The target is an acetyltransferase (GNAT) family protein from Bauldia.

Target sequence: MATDYHWRPAGADDLAAMIRIADIVHPDYPEDPAIFGERLALHPQGVQVAANGAPGGYVLSHPWMLGQPPSLNRLLGAIPADADTYYLHDISLLPDLRGRGLARAAIEALVDRAGQAGLRSVSLVSVIGEAYWQAFGFHDSSARIAPGKLASYGADARYMVLDIDGD

Starting minibinder: QAGSDDDREAEEYLALLEALIEAYRERARRHGGGDREEIEKQLERFFEAMQRLAERNFPDDEHREEFRERFNRIRRRYREERQ

A model of the two together, with the target as the first chain:
Amino acid sequence: MATDYHWRPAGADDLAAMIRIADIVHPDYPEDPAIFGERLALHPQGVQVAANGAPGGYVLSHPWMLGQPPSLNRLLGAIPADADTYYLHDISLLPDLRGRGLARAAIEALVDRAGQAGLRSVSLVSVIGEAYWQAFGFHDSSARIAPGKLASYGADARYMVLDIDGD
Amino acid sequence: QAGSDDDREAEEYLALLEALIEAYRERARRHGGGDREEIEKQLERFFEAMQRLAERNFPDDEHREEFRERFNRIRRRYREERQ
Repeated sequence: MATDYHWRPAGADDLAAMIRIADIVHPDYPEDPAIFGERLALHPQGVQVAANGAPGGYVLSHPWMLGQPPSLNRLLGAIPADADTYYLHDISLLPDLRGRGLARAAIEALVDRAGQAGLRSVSLVSVIGEAYWQAFGFHDSSARIAPGKLASYGADARYMVLDIDGD
Repeated sequence: QAGSDDDREAEEYLALLEALIEAYRERARRHGGGDREEIEKQLERFFEAMQRLAERNFPDDEHREEFRERFNRIRRRYREERQ
């Protein structure tokens, strides 16, 4: 049933499912459940699940400072009042949900939310190379990142930025 | 009244804390307990972060104290249940 999953805001009752999906999708990059809880508390509109009843995927995203990506598995503490980019921290789909346009739908909605918030870019750290994100219009901006800032993401990490045209 | 948005936000934070505790328990069951000490450290950091968020959002001492009491009751229950 290709039309059964759709994105909706996550609630507290979705925490366990998001954490379980993360453990399946990226078991070598475990994130503490507190990361998910904090994101829901700090910026609930940036936490989404792909669900048909039960969740099969999720997005964690929030405003942040361009050029200063957070470290993996660290609490943010607060959203900066002067945030100037919309940061996509994590988008994960169970394998059987891939190839259905769900990721594209989430990214498009996230770009719209960022633009409506007056932010001029979406940013992320890719651990899967640059080609996937370039297809969405992201550019490799790793030269803007201080050496060592991406160390927690691994040697192949790339800082990717999508500029939002306010015109 | 100005307090009603604060009360709803406080209820949301408390529900989130309880859901997070359950999420830790469920994850521990899947992984055979895991690193219990590290989980407890991260949960305590989360408690502190949530308390600071809630206290910044409440404009008066009465609401802050009520939230603190309820929040600490949940934390105490969790600590007791770890045994």

All structures and binding effects described here, however plausible, are computed and not measured.

The first variant mutates the binder at A15S/L53M, and predicted affinity is about unchanged from the starting design, our initial reference. Position 15, on binder helix 1, only grazes target A12 as either alanine or serine. On helix 2, methionine rests against target A41 and L42 just as leucine does, so one flexible, nonpolar side chain seems able to stand in for the other. The reference stays.

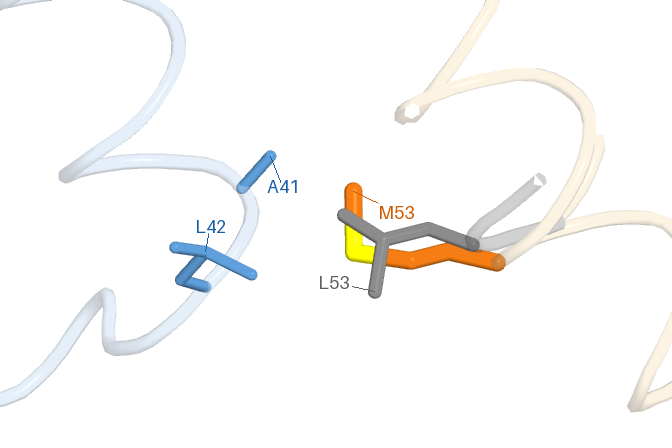
L53M beside target A41 and L42, with the old side chain in gray, the new one in orange and target residues in blue. Only one of the repeated predictions is pictured each time, with dashes for its possible hydrogen bonds; only those that persist from model to model count as bonds in the text.

L16D/L20D underperforms badly in silico. In the reference, these helix 1 leucines cover a largely nonpolar patch: L16 meets target A12, L15, G37, L40 and A41, while L20 meets target L15, P33 and A34. The variant has no reliable docked structure, probably because burying two carboxylates here would strip them of water without offering a charged partner.

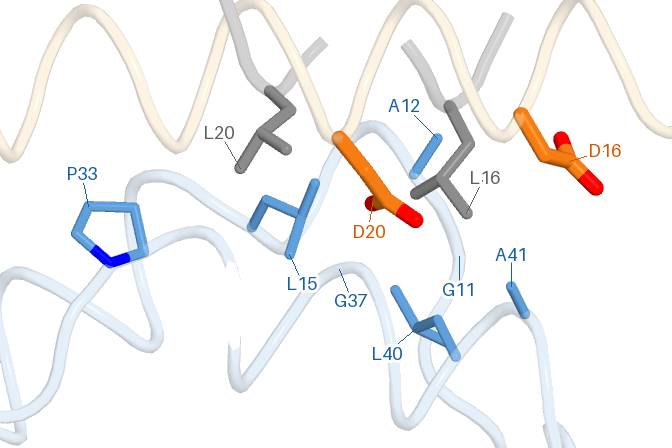
L16D/L20D laid onto the reference pose, near target A12, L15, P33, G37, L40 and A41.

With R30I/L53F, predicted affinity decreases sharply, and the binder cannot be placed with confidence. Isoleucine cannot make the salt bridge from binder R30 to target D23, and a rigid ring at 53 may fit against target A41 and L42 less easily than leucine or methionine. Either mutation could be responsible.

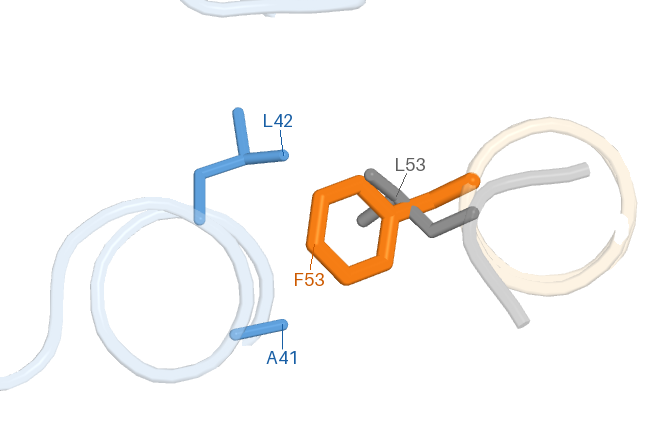
L53F next to target A41 and L42.

A19V/R30K also underperforms by a wide margin in silico. Valine at 19 adds target L15 to alanine's contact with target A12, but lysine at 30 holds no lasting contact, so keeping the positive charge does not keep the salt bridge. Binder Y24 also loses target D32, and binder R27 loses target I19, suggesting that helix 1 sits differently.

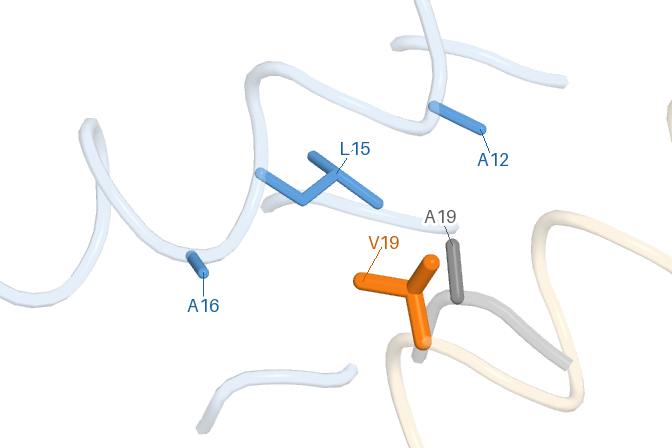
A19V with target A12, L15 and A16.

For A19D/A23M, predicted affinity falls steeply. These two binder alanines lie against target A12 and A16, respectively, and small side chains let helices approach closely. No dependable pose emerges, but a charge at 19 or a long side chain at 23 could plausibly disturb that fit.

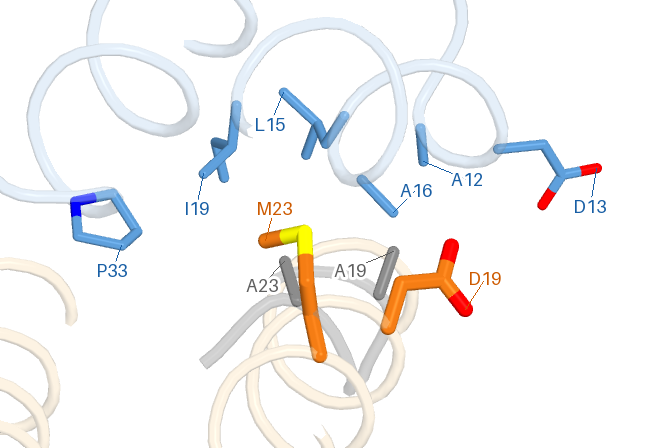
A19D/A23M near target A12, L15, A16, I19 and P33.

R27Y/R30W heavily underperforms the reference in silico, with no trustworthy pose. Both binder arginines pair with target D23, and R27 also lies along target I19 and P33. Aromatic rings can supply nonpolar surface, but they cannot balance the aspartate's charge, which may explain the loss.

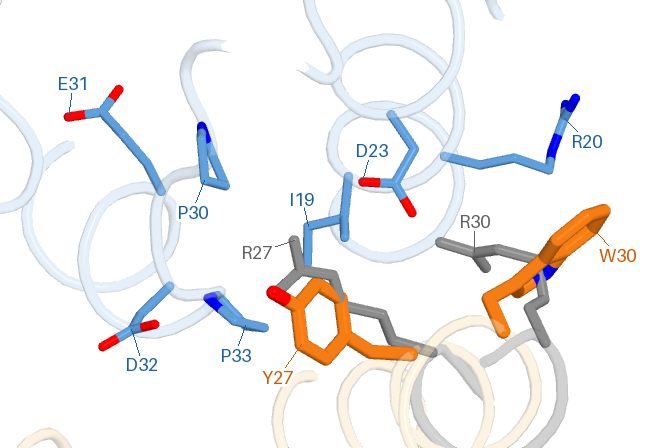
R27Y/R30W around target I19, R20, D23 and P33.

Next comes Y24A/A49F, and predicted affinity increases. Alanine at 24 gives up tyrosine's hydrogen bonds to target D32 and the backbone of target A34, keeping only the contact with target P33. On helix 2, position 49 goes from having no stable contact to spreading a phenyl ring over target E38, A41, L42 and G77. Binder A23 gains target L15, while binder M50 loses target A41 and binder L53 loses target L42. The newly covered surface may outweigh the lost hydrogen bonds, though neither mutation is tested alone. This variant becomes the reference.

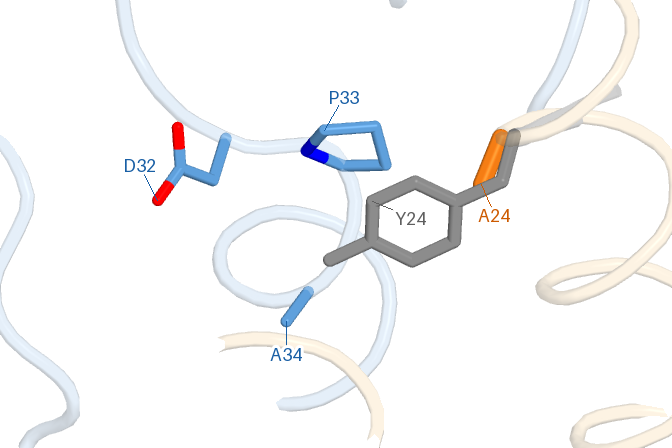
Y24A beside target D32, P33 and A34.

A23D/F46Y brings a large decrease in predicted affinity, and its binding mode is uncertain. Aspartate puts a charge where binder A23 meets nonpolar target L15 and A16. Tyrosine adds a hydroxyl to the helix 2 ring that lies over target A34, G37 and E38. Both add polarity at positions that may have little access to water.

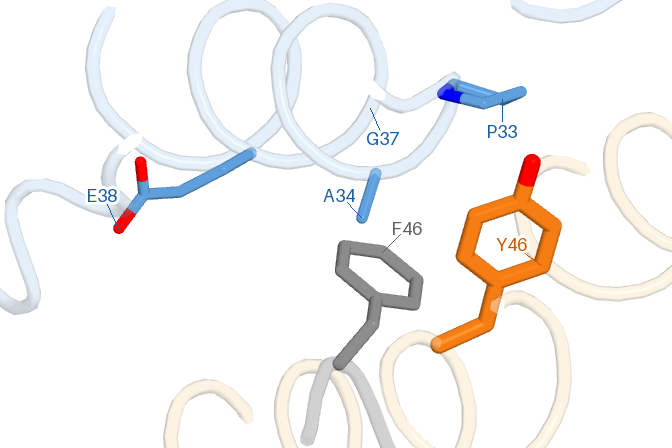
F46Y with target P33, A34, G37 and E38.

In silico, A23M/E26L falls far short of the reference. Methionine reaches target I19 and P33 and keeps A16, but lets go of L15. Leucine at 26 loses glutamate's faint contact with target A16. New hydrogen bonds form to the backbone of target E31 and N73, yet binder A19, A24 and R27 lose their contacts with target A12, P33 and I19, respectively. Both variants with M23 fare poorly, hinting that it is too long to let helix 1 settle.

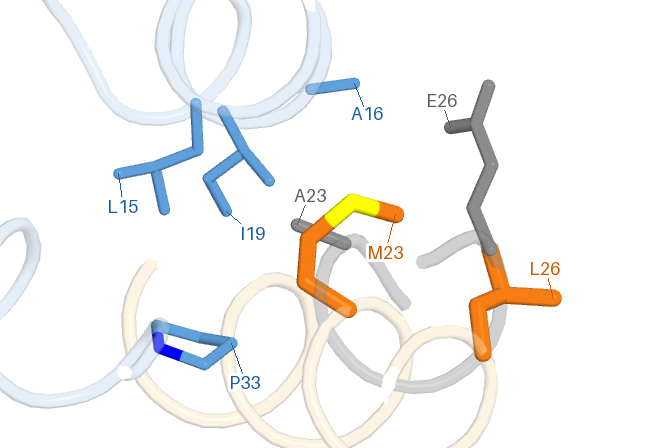
A23M/E26L near target L15, A16, I19 and P33.

Predicted affinity drops a long way with L16A/L53K. Alanine only brushes target A12 and L15, abandoning leucine's contacts with target L40 and A41. Lysine at 53 leaves target A41 and scarcely reaches L42, and binder F46 loses target A34. The likely cost is nonpolar surface left uncovered by both helices.

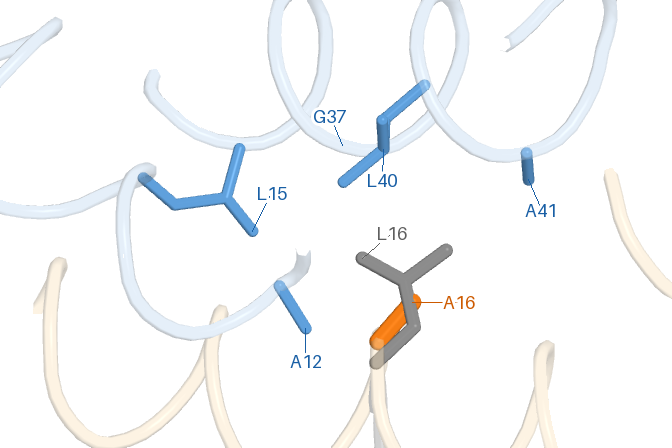
L16A facing target A12, L15, G37, L40 and A41.

L20F/F46L, which swaps a leucine and a phenylalanine, underperforms greatly in silico. The ring at 20 keeps target P33 and A34 but loses L15 and G37, and leucine at 46 also loses target G37. A hydrogen bond gained between binder H31 and target D23 does not make up the difference. The binder's composition is unchanged, so side-chain shape appears to matter along with hydrophobicity.

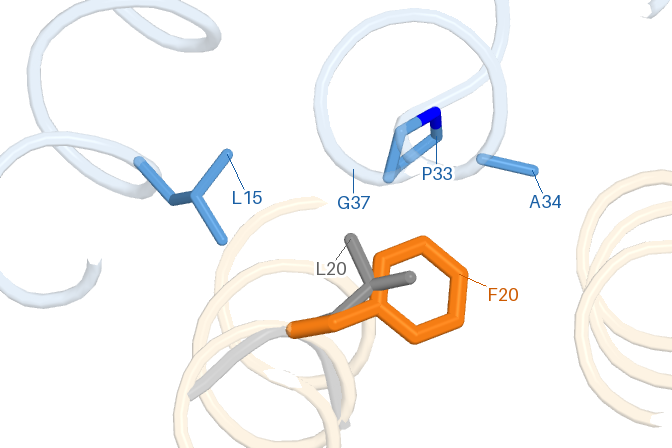
L20F with target L15, P33, A34 and G37.

L16Y/E26Q decreases predicted affinity. Tyrosine keeps leucine's partners, adds target G37, and hydrogen bonds to the backbone of target G37 and A41. Position 26 still only skims target A16. Binder F49 does lose target G77, but the contacts do not clearly explain the decline.

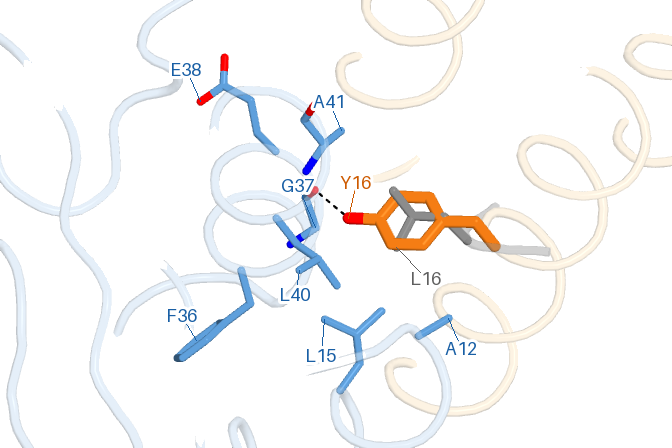
L16Y among target A12, L15, G37, L40 and A41.

A23V/H31K outperforms the reference in silico. Valine keeps alanine's contacts with target L15 and A16 and adds I19 and P33, so its compact branch seems to fill space that methionine overshoots. Lysine at 31, further along helix 1, loses histidine's marginal contact with target D23. Elsewhere, binder I39 gains target D32 and P33, binder Q42 hydrogen bonds to the backbone of target N73, and binder R30 loses target R20. Valine is the likelier contributor, although it is not isolated. Both mutations carry forward into the new reference.

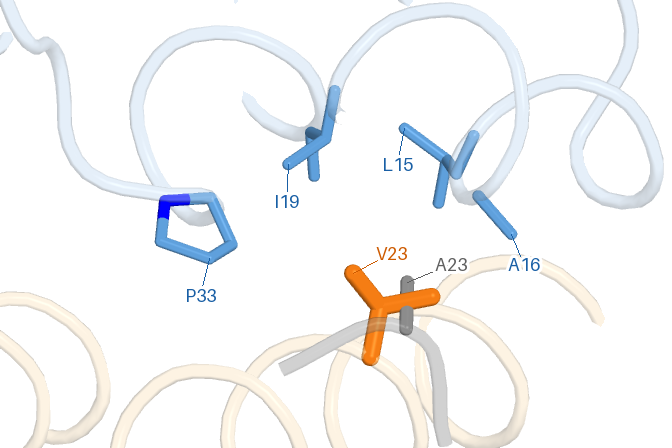
A23V with target L15, A16, I19 and P33.

With L16I/R52E, predicted affinity decreases. Isoleucine keeps target G37, L40 and A41 but misses A12, while position 52 has no lasting target contact with either charge. Binder Y13 and R56 pick up contacts, but binder L20, V23 and A24 each lose one. Branching closer to the backbone may nudge helix 1 out of its seat.

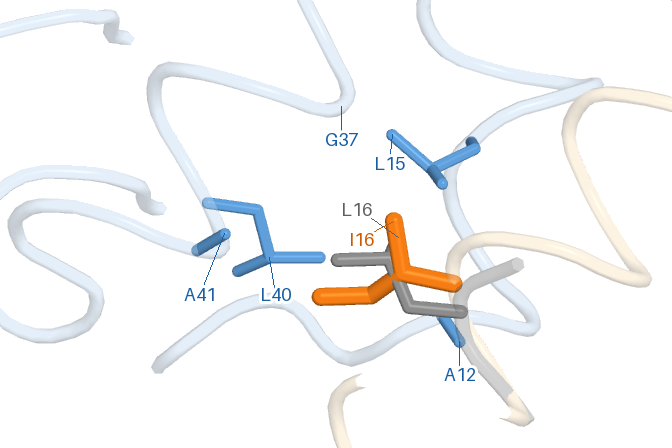
L16I beside target A12, L15, G37, L40 and A41.

A2P/L20I likewise underperforms in silico. Position 2, at the start of helix 1, stays clear of the target either way. Isoleucine at 20 keeps target L15, P33 and G37 but loses A34, while binder R27 gains a hydrogen bond to the backbone of target E31. Leucine's shape may again fit better, though an effect of the proline cannot be excluded.

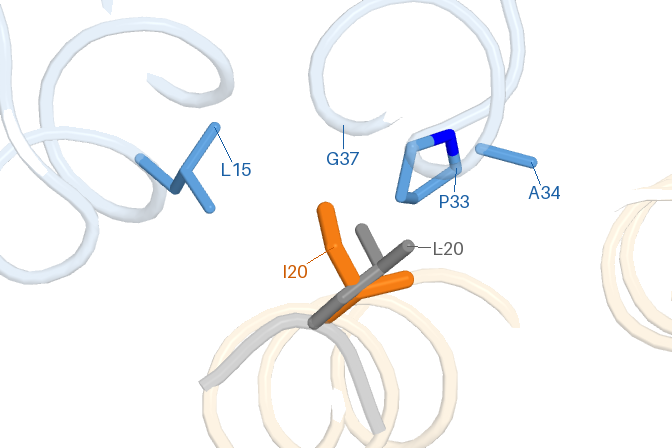
L20I next to target L15, P33, A34 and G37.

Predicted affinity increases with E38K/R68L. Binder E38, on helix 2, sits close to target D32, pairing two negative charges. Lysine removes that mismatch while only lightly touching target D32 and N73, which suggests relief of repulsion more than a new bond. Position 68, on helix 3, has no persistent target contact before or after, though it could act indirectly. Binder Y13 also regains target A41. This variant takes over as the reference.

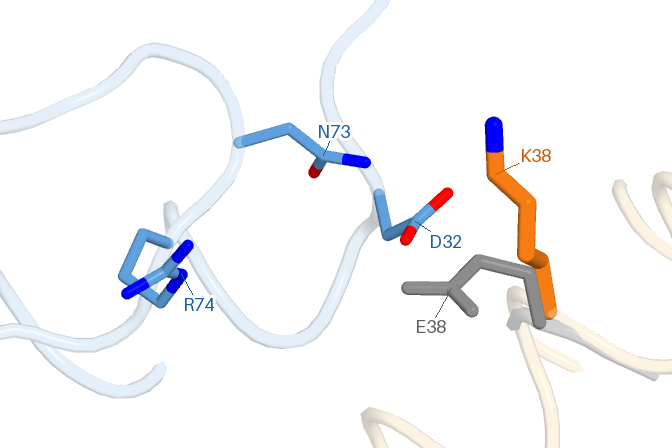
Binder E38K near target D32, N73 and R74.

E12A/E48D performs about level with the reference in silico. Neither position, one on helix 1 and one on helix 2, holds a contact with the target before or after mutation, which fits the neutral result. The reference is retained.

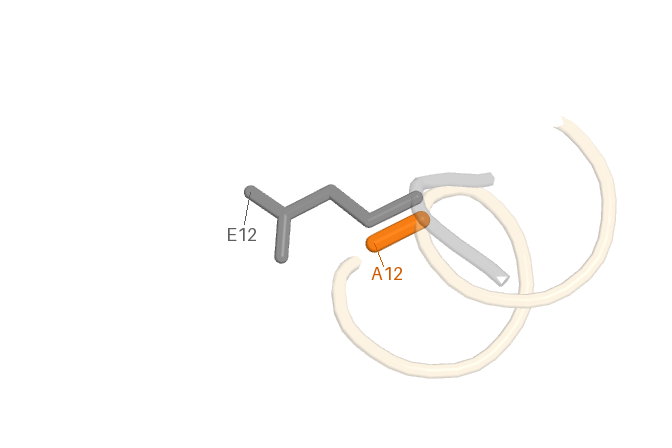
Binder E12A, with no target residue close enough to be drawn.

The best design combines Y24A/A49F, A23V/H31K and E38K/R68L. It far outperforms the starting design in silico, and its interface is predicted with confidence.

Final sequence: QAGSDDDREAEEYLALLEALIEVARERARRKGGGDREKIEKQLERFFEFMQRLAERNFPDDEHREEFLERFNRIRRRYREERQ

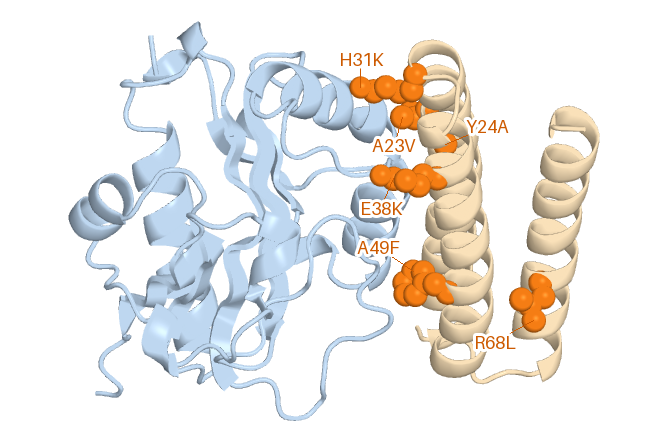
The final complex, with the target in pale blue, the binder in pale orange and side chains that differ from the start as orange spheres.

For this target, the predictions favor two helices that fit closely over a mostly nonpolar surface. On binder helix 1, that means leucines at 16 and 20 covering the patch around target L15, P33, G37 and L40, small residues at 19 and 24, and a compact valine at 23 reaching target I19. On helix 2, they favor phenylalanines at 46 and 49 across target G37, E38, A41 and L42, supported by binder I39 against target P33 and binder Q42 hydrogen bonding to target D32 and N73. At the acidic edge, the preferred pattern is arginines at 27 and 30 for target D23, and no negative charge at binder 38 beside target D32.

Because the mutations come in pairs, these preferences are inferences. The predictions argue against charges in the nonpolar patch, a long side chain at 23, replacing the two arginines, and reshaping the leucines at 16 and 20, even when the substitute offers extra hydrogen bonds.